The target is a DUF1330 domain-containing protein from Gammaproteobacteria: MSAYIIVDIAIKNETEYKKYIAAITPSVTQYGGRYLVRGGNPETLDGSWQSSRMVVMEYPDRATAVAWLEAAELAPIHQMRRDNAHYCNMIVCDGVPG

The starting binder is a nanobody, numbered sequentially along its chain: QWQLVESGGGLVQAGGSLRLSCTASGFTFSKYIMGWYRQTAGNEREWVAFIDEDGKPYYADSVKGRFTISRDNAKNTVYLQMNSLKPEDTAVYYCAAFSLDAYNANPYWGQGTPVTVSS

All structures and outcomes here come from computation, and none has been measured by experiment.

## Trial 1

Do E53Y and A105Y leave the nanobody binding better or worse than the starting sequence?

Prediction: Worse, so both are dropped. Binder Glu53 in CDR2 forms a salt bridge with target Lys18, while Ala105 in CDR3 rests against target Tyr35 and Arg38. The tyrosines remove a complementary charge and may crowd a small site, but the variant cannot be placed reliably enough to tell.

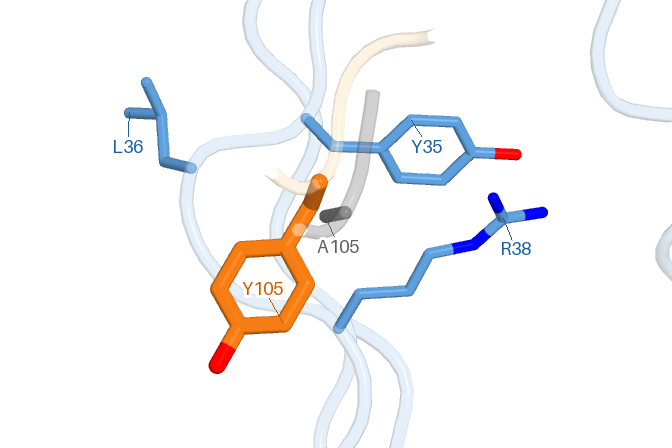
A105Y beside target Tyr35, Leu36 and Arg38, with the old side chain gray, the new one orange and target residues blue. Dashes in these pictures mark polar contacts in a single prediction; the text counts only contacts that most of the models share.

## Trial 2

Should F50H and D101E go into affinity maturation?

Prediction: Optional; modelled binding is about equal, and the parent sequence stays. Binder Phe50 lies against target Lys18, Lys19 and Ala22. In the variant the nanobody shifts, His50 meets target Pro26, and the Glu101 backbone hydrogen-bonds to target Arg38, which Asp101 only grazes. Framework contacts are both gained and lost, perhaps balancing out.

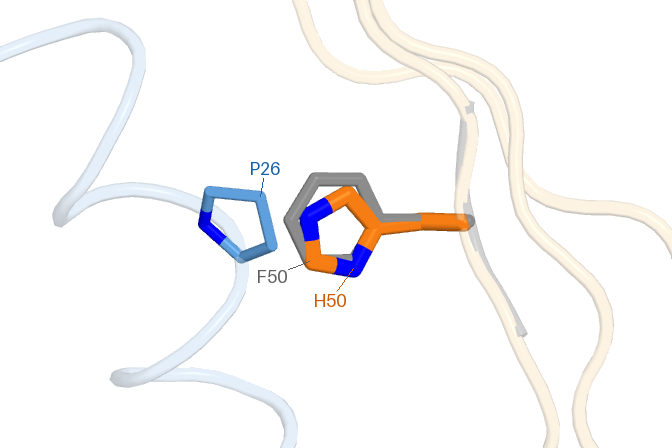
F50H near target Pro26, with the old binder laid onto the new pose.

## Trial 3

Do A102D and N106G improve recognition of the target?

Prediction: No; computed recognition is essentially unaffected, and neither is kept. Binder residue 102 only brushes target Arg38 as either alanine or aspartate, so the added charge finds no salt bridge. Gly106 gives up the hydrogen bond from Asn106 to the target's Tyr35 backbone, apparently at little cost here.

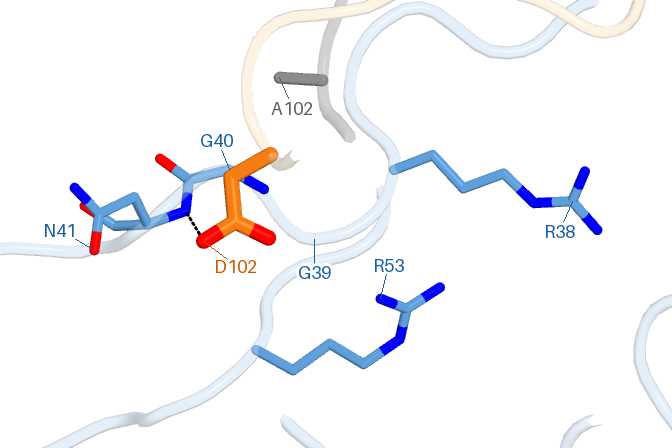
A102D near target Arg38, Gly40 and Arg53.

## Trial 4

Do F50Y and L100K reduce affinity for the target?

Prediction: Yes, expected affinity falls sharply, and both are discarded. Binder Phe50 and Leu100 both touch target Lys18, with Leu100 also reaching target Ile21. The variant has no dependable pose. Lysine may be repelled by target Lys18, and the tyrosine hydroxyl may be hard to bury.

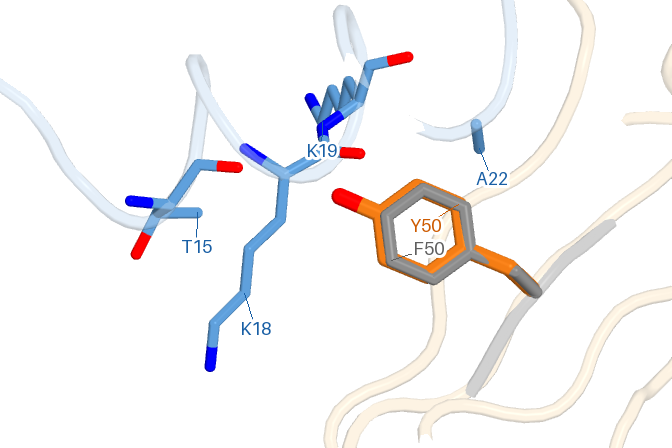
F50Y overlaid on the earlier pose, near target Lys18, Lys19 and Ala22.

## Trial 5

With G55R and F98W, does the nanobody bind better or worse than the parent sequence?

Prediction: Better, and both are carried forward. Binder Phe98 has no stable contact, whereas the larger Trp98 reaches Ile21 and Ala22 on a target helix. Binder Lys56 also gains a hydrogen bond to target Thr15. Residue 55 makes no lasting contact either way, so tryptophan's hydrophobic packing is the likelier cause, though it is not tested alone.

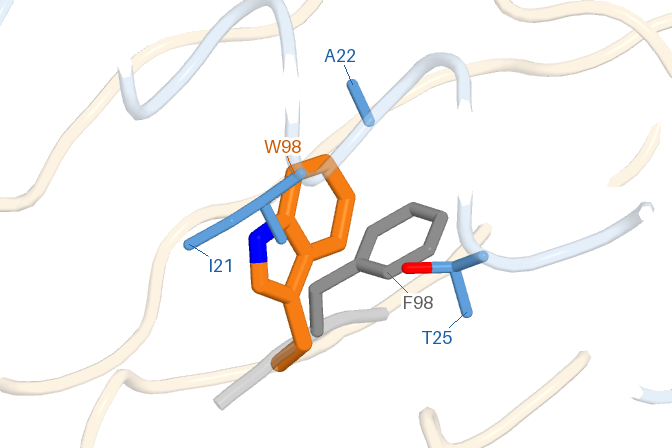
F98W beside target Ile21, Ala22 and Thr25.

## Trial 6

Do F50L and D52K belong in the affinity-maturation round?

Prediction: No; they are expected to undermine binding severely. Binder Asp52 forms a salt bridge with target Lys18, and lysine puts a like charge in its place. Leucine removes the Phe50 ring from the same patch. Either could be responsible, as no trustworthy pose emerges.

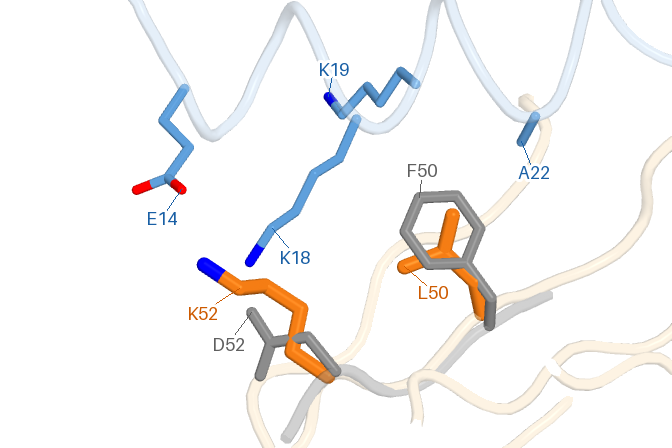
F50L and D52K overlaid on the earlier pose, near target Lys18, Lys19 and Ala22.

## Trial 7

Do I33Q and F50N confer improved recognition?

Prediction: No, modelled recognition worsens greatly, and both are dropped. Binder Ile33 presses against target Lys18, which Gln33 hardly reaches. Asn50 keeps target Ala22 but loses Lys18 and Lys19. Polar amides seem poor partners for the hydrocarbon stems of these lysines, and a new hydrogen bond from the binder's Arg45 backbone to target Gln30 does not compensate.

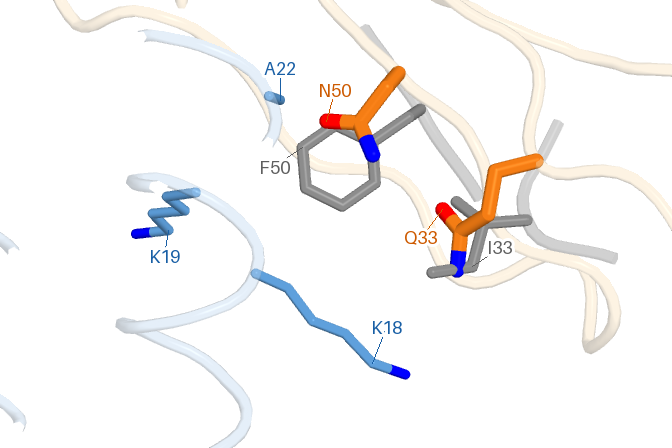
F50N and I33Q beside target Lys18, Lys19 and Ala22.

## Trial 8

Do K31R and P107D lower the binder's affinity?

Prediction: No, computed affinity rises, and both join the parent sequence. Binder Pro107 touches target Thr25, whereas Asp107 forms a salt bridge with target Arg38. Binder Trp98 and Leu100 also gain contact with target Lys18 and Glu14, respectively. Residue 31 has no steady partner before or after, which points to the new charge pair without proving it.

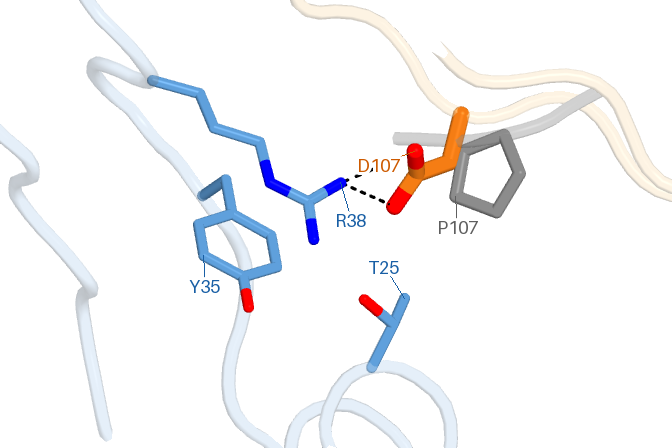
P107D beside target Thr25, Tyr35 and Arg38.

## Trial 9

Do W98Y and D107R leave the nanobody binding the target better or worse than the parent sequence?

Prediction: Far worse, so neither is kept. Arginine replaces the binder's salt bridge to target Arg38 with probable repulsion. Tyrosine offers less surface than Trp98 to target Lys18, Ile21 and Ala22. These are inferences from the parent sequence, because the variant's placement is uncertain.

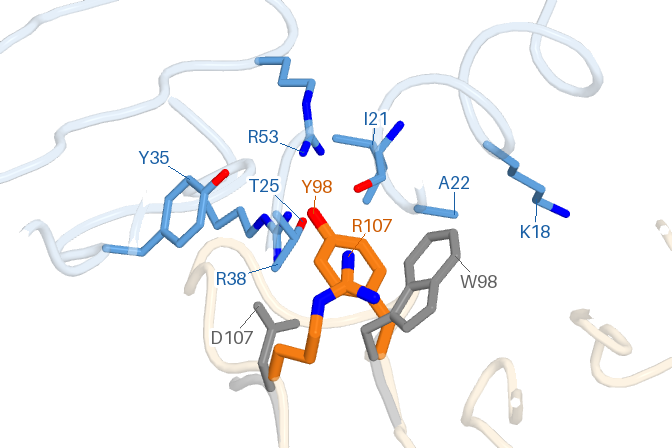
W98Y and D107R overlaid on the earlier pose, near target Ile21, Ala22 and Arg38.

## Trial 10

Should affinity maturation take up Y58T and L100I?

Prediction: No; modelled binding weakens. Binder Tyr58 spans target Thr15 and Lys19, but the shorter Thr58 reaches only Lys19. Ile100 trades leucine's contact with target Tyr17 for Ile21, and binder Trp98 loses target Lys18. Thinner coverage of the helix may explain the decline.

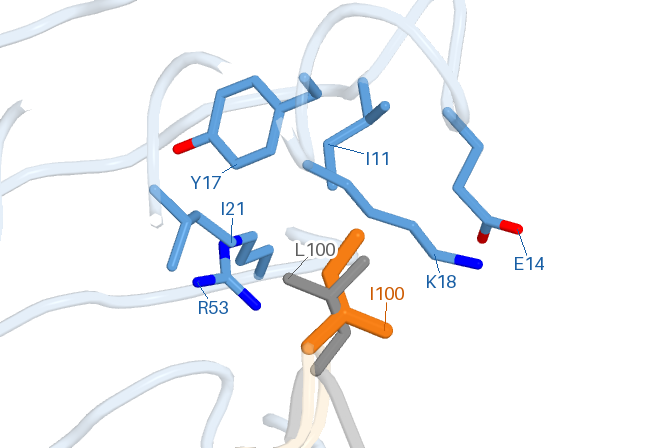
L100I among target Glu14, Tyr17, Lys18 and Ile21.

## Trial 11

With F50V and L100I, is the target recognized better?

Prediction: No, computed recognition is much poorer, and the parent sequence stands. Binder Val50 retains only target Ala22, and Ile100 slips from target Glu14, Tyr17 and Lys18 to Ile21. Binder Trp47, Lys56 and Trp98 lose contacts too. Since Trial 10 shares L100I, shrinking Phe50 appears costlier than shrinking Tyr58.

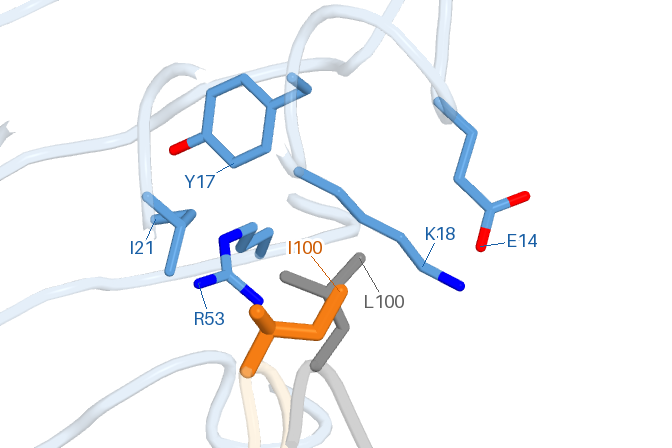
L100I beside target Tyr17, Lys18, Ile21 and Arg53.

## Trial 12

Do W98F and D107P reduce affinity?

Prediction: Yes, expected affinity drops steeply, and both reversions are rejected. Binder Pro107 returns to target Thr25, abandoning the salt bridge with Arg38, while Phe98 keeps target Ile21 and Ala22 but loses Lys18. Binder Arg31 and Arg55 are still present, suggesting that the earlier gains rest mainly on positions 98 and 107.

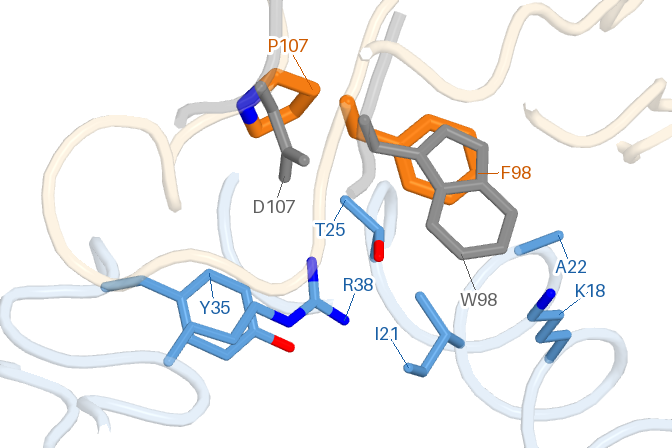
W98F and D107P near target Lys18, Ile21, Thr25 and Arg38.

## Trial 13

With I33Q and F50E, does the nanobody bind better or worse than the parent sequence?

Prediction: Far worse, and both are discarded. Glutamate might seem a natural partner for target Lys18 and Lys19, yet no convincing complex results. As in Trial 7, the nonpolar packing of binder Ile33 and Phe50 appears hard to replace with polar groups.

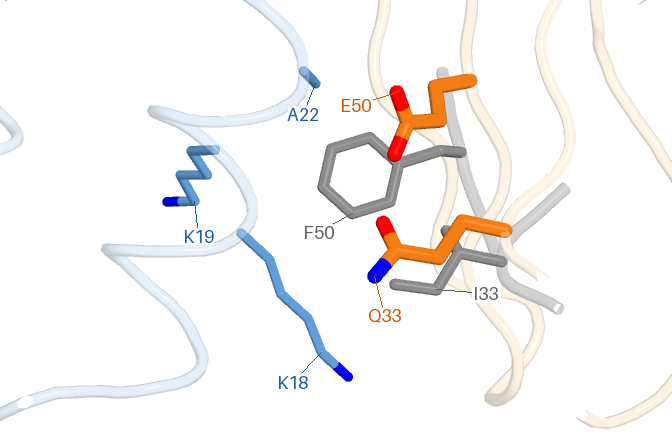
F50E and I33Q beside target Lys18, Lys19 and Ala22.

## Trial 14

Should L100F and D107F go into affinity maturation?

Prediction: Yes; modelled binding strengthens, and both are carried forward. Binder Phe100 keeps leucine's contacts, including the backbone hydrogen bond to target Arg53, and adds target Ile11 and Ile21. Phe107 gives up the salt bridge but lies against target Ile21, Thr25 and Arg38. Nearby, binder Ala102 gains contact with target Arg38, and Ala105 and Asn106 with target Tyr35. Broader CDR3 packing seems to outweigh the lost charge pair, though the two substitutions cannot be separated.

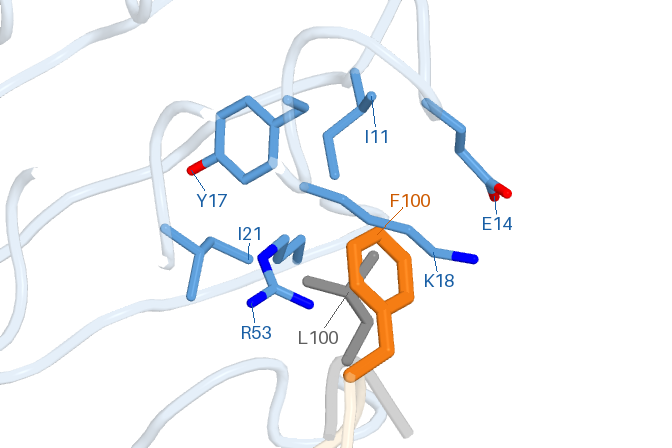
L100F among target Ile11, Glu14, Tyr17, Lys18 and Ile21.

## Trial 15

Do F50T and F107N improve recognition?

Prediction: No, computed recognition deteriorates badly, so neither is kept. Small polar side chains replace the binder's rings against target Lys18, Lys19 and Ala22 and against target Ile21, Thr25 and Arg38. Lost packing is the plausible cause, but there is no reliable pose to confirm it.

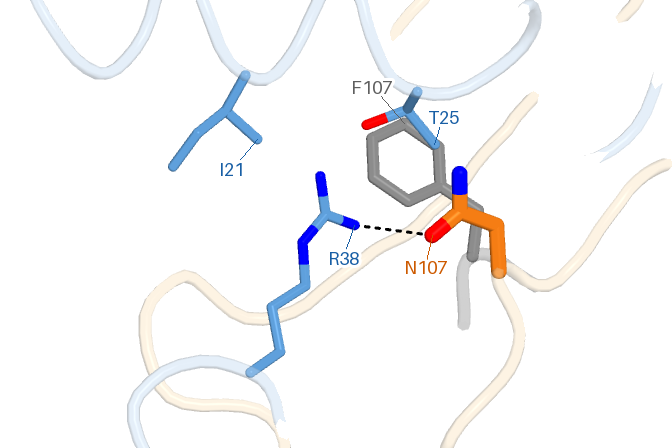
F107N beside target Ile21, Thr25 and Arg38.

## Trial 16

Do Y58T and F100I weaken affinity for the target?

Prediction: Yes, expected affinity is far lower, and both are dropped. Binder Ile100 holds only target Lys18 and Ile21, losing Ile11, Glu14, Tyr17 and the hydrogen bond to Arg53. Thr58 again misses target Thr15. A short, branched side chain probably cannot fill the space that Phe100 occupies.

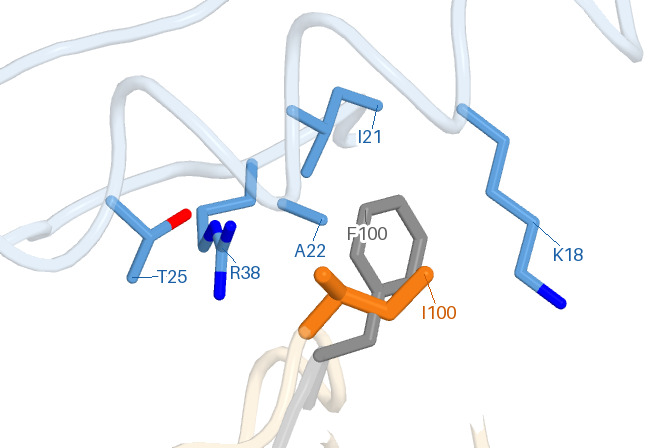
F100I near target Lys18 and Ile21, with the old binder laid onto the new pose.

## Trial 17

Do W98F and N106G leave the nanobody binding better or worse than the parent sequence?

Prediction: Worse, so the parent sequence stays. Binder Phe98 still meets target Ile21 and Ala22, but Gly106 loses the hydrogen bond to the target's Tyr35 backbone, and binder Phe107 parts from target Ile21. N106G belongs to a neutral pair in Trial 3, so either the smaller ring is responsible or Asn106 matters more in this version of the loop.

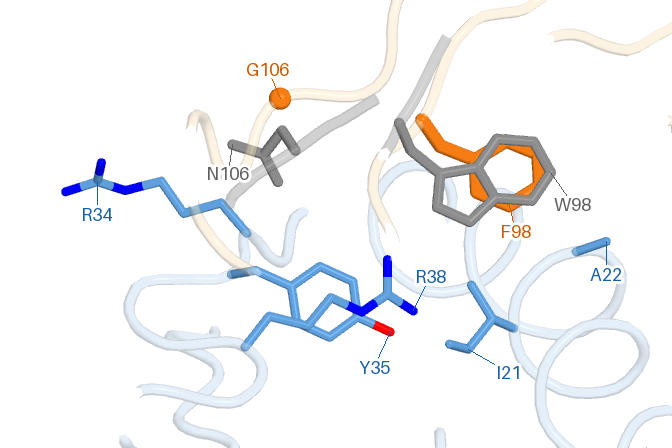
W98F and N106G near target Ile21, Ala22 and Tyr35.

## Trial 18

Are K56G and F100M worth including in affinity maturation?

Prediction: No; modelled binding suffers heavily. Binder Gly56 loses lysine's hydrogen bond to target Thr15, and Met100 keeps only target Lys18 and Ile21. The salt bridge from binder Glu53 to target Lys18 also breaks, while binder Arg55 brings a like charge near that lysine. The damage may therefore involve both CDR2 and CDR3.

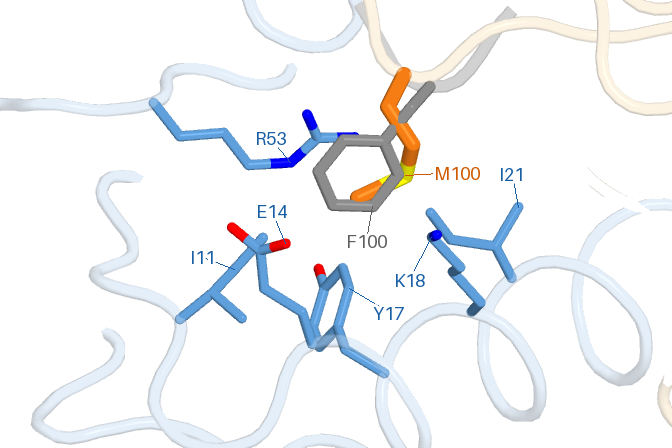
F100M among target Ile11, Tyr17, Lys18 and Ile21.

## Trial 19

Do F50Y and W98L confer better recognition of the target?

Prediction: No, computed recognition is far worse, and both are rejected. Leucine offers target Ile21 and Ala22 less surface than binder Trp98, and tyrosine adds a hydroxyl where Phe50 meets the helix. As in Trial 4, the pose is unresolved and F50Y has a companion substitution, so its own effect remains uncertain.

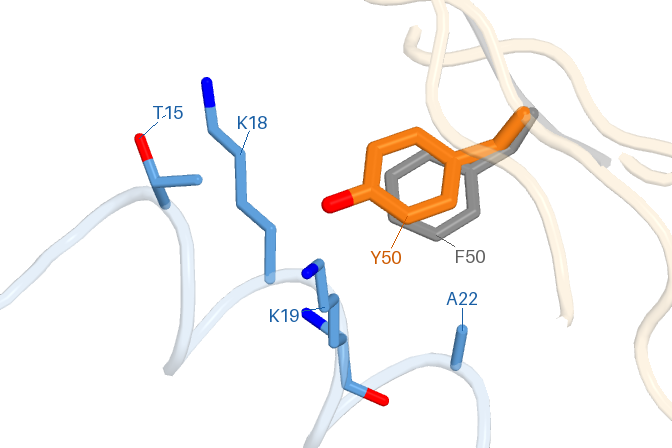
F50Y overlaid on the earlier pose, near target Thr15, Lys18, Lys19 and Ala22.

## What the predictions favor

The best design comes from Trial 14, carries K31R, G55R, F98W, L100F and P107F, and is predicted to bind far better than the start: QWQLVESGGGLVQAGGSLRLSCTASGFTFSRYIMGWYRQTAGNEREWVAFIDEDRKPYYADSVKGRFTISRDNAKNTVYLQMNSLKPEDTAVYYCAAWSFDAYNANFYWGQGTPVTVSS

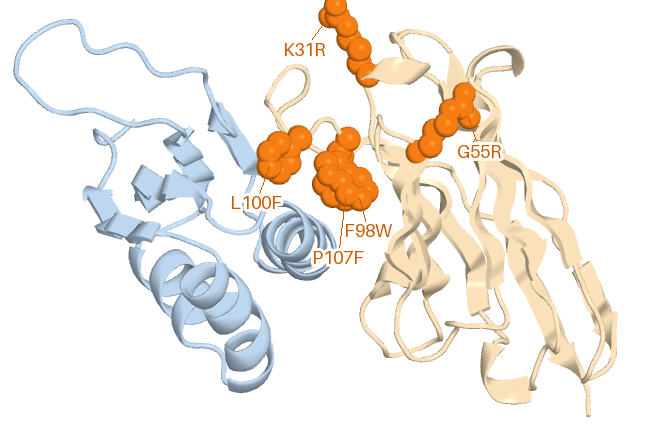
The final complex, with the target pale blue, the binder pale orange and side chains that differ from the start as orange spheres.

The predictions favor large aromatic side chains along the target's helical surface from Glu14 to Thr25. Binder Phe50 covers target Lys18, Lys19 and Ala22, Trp98 covers target Ile21 and Ala22, and Phe100 reaches from target Ile11 to Ile21. At binder position 107, both aspartate and phenylalanine engage target Arg38 in improved designs, with phenylalanine in the best.

Target Lys18 appears to want both nonpolar packing, from binder Ile33 and the neighboring rings, and negative charge, from binder Asp52 and Glu53. Binder Lys56, Tyr58 and Asn106 seem worth keeping at the edges, and framework Tyr37 and Trp47 add contacts that no substitution tests.

The predictions disfavor positive charge facing target Lys18 or Arg38 and, in general, smaller or more polar replacements for the binder's rings. Histidine at position 50 is tolerated, but in a shifted pose. Because every trial pairs substitutions, these preferences for individual positions remain inferences.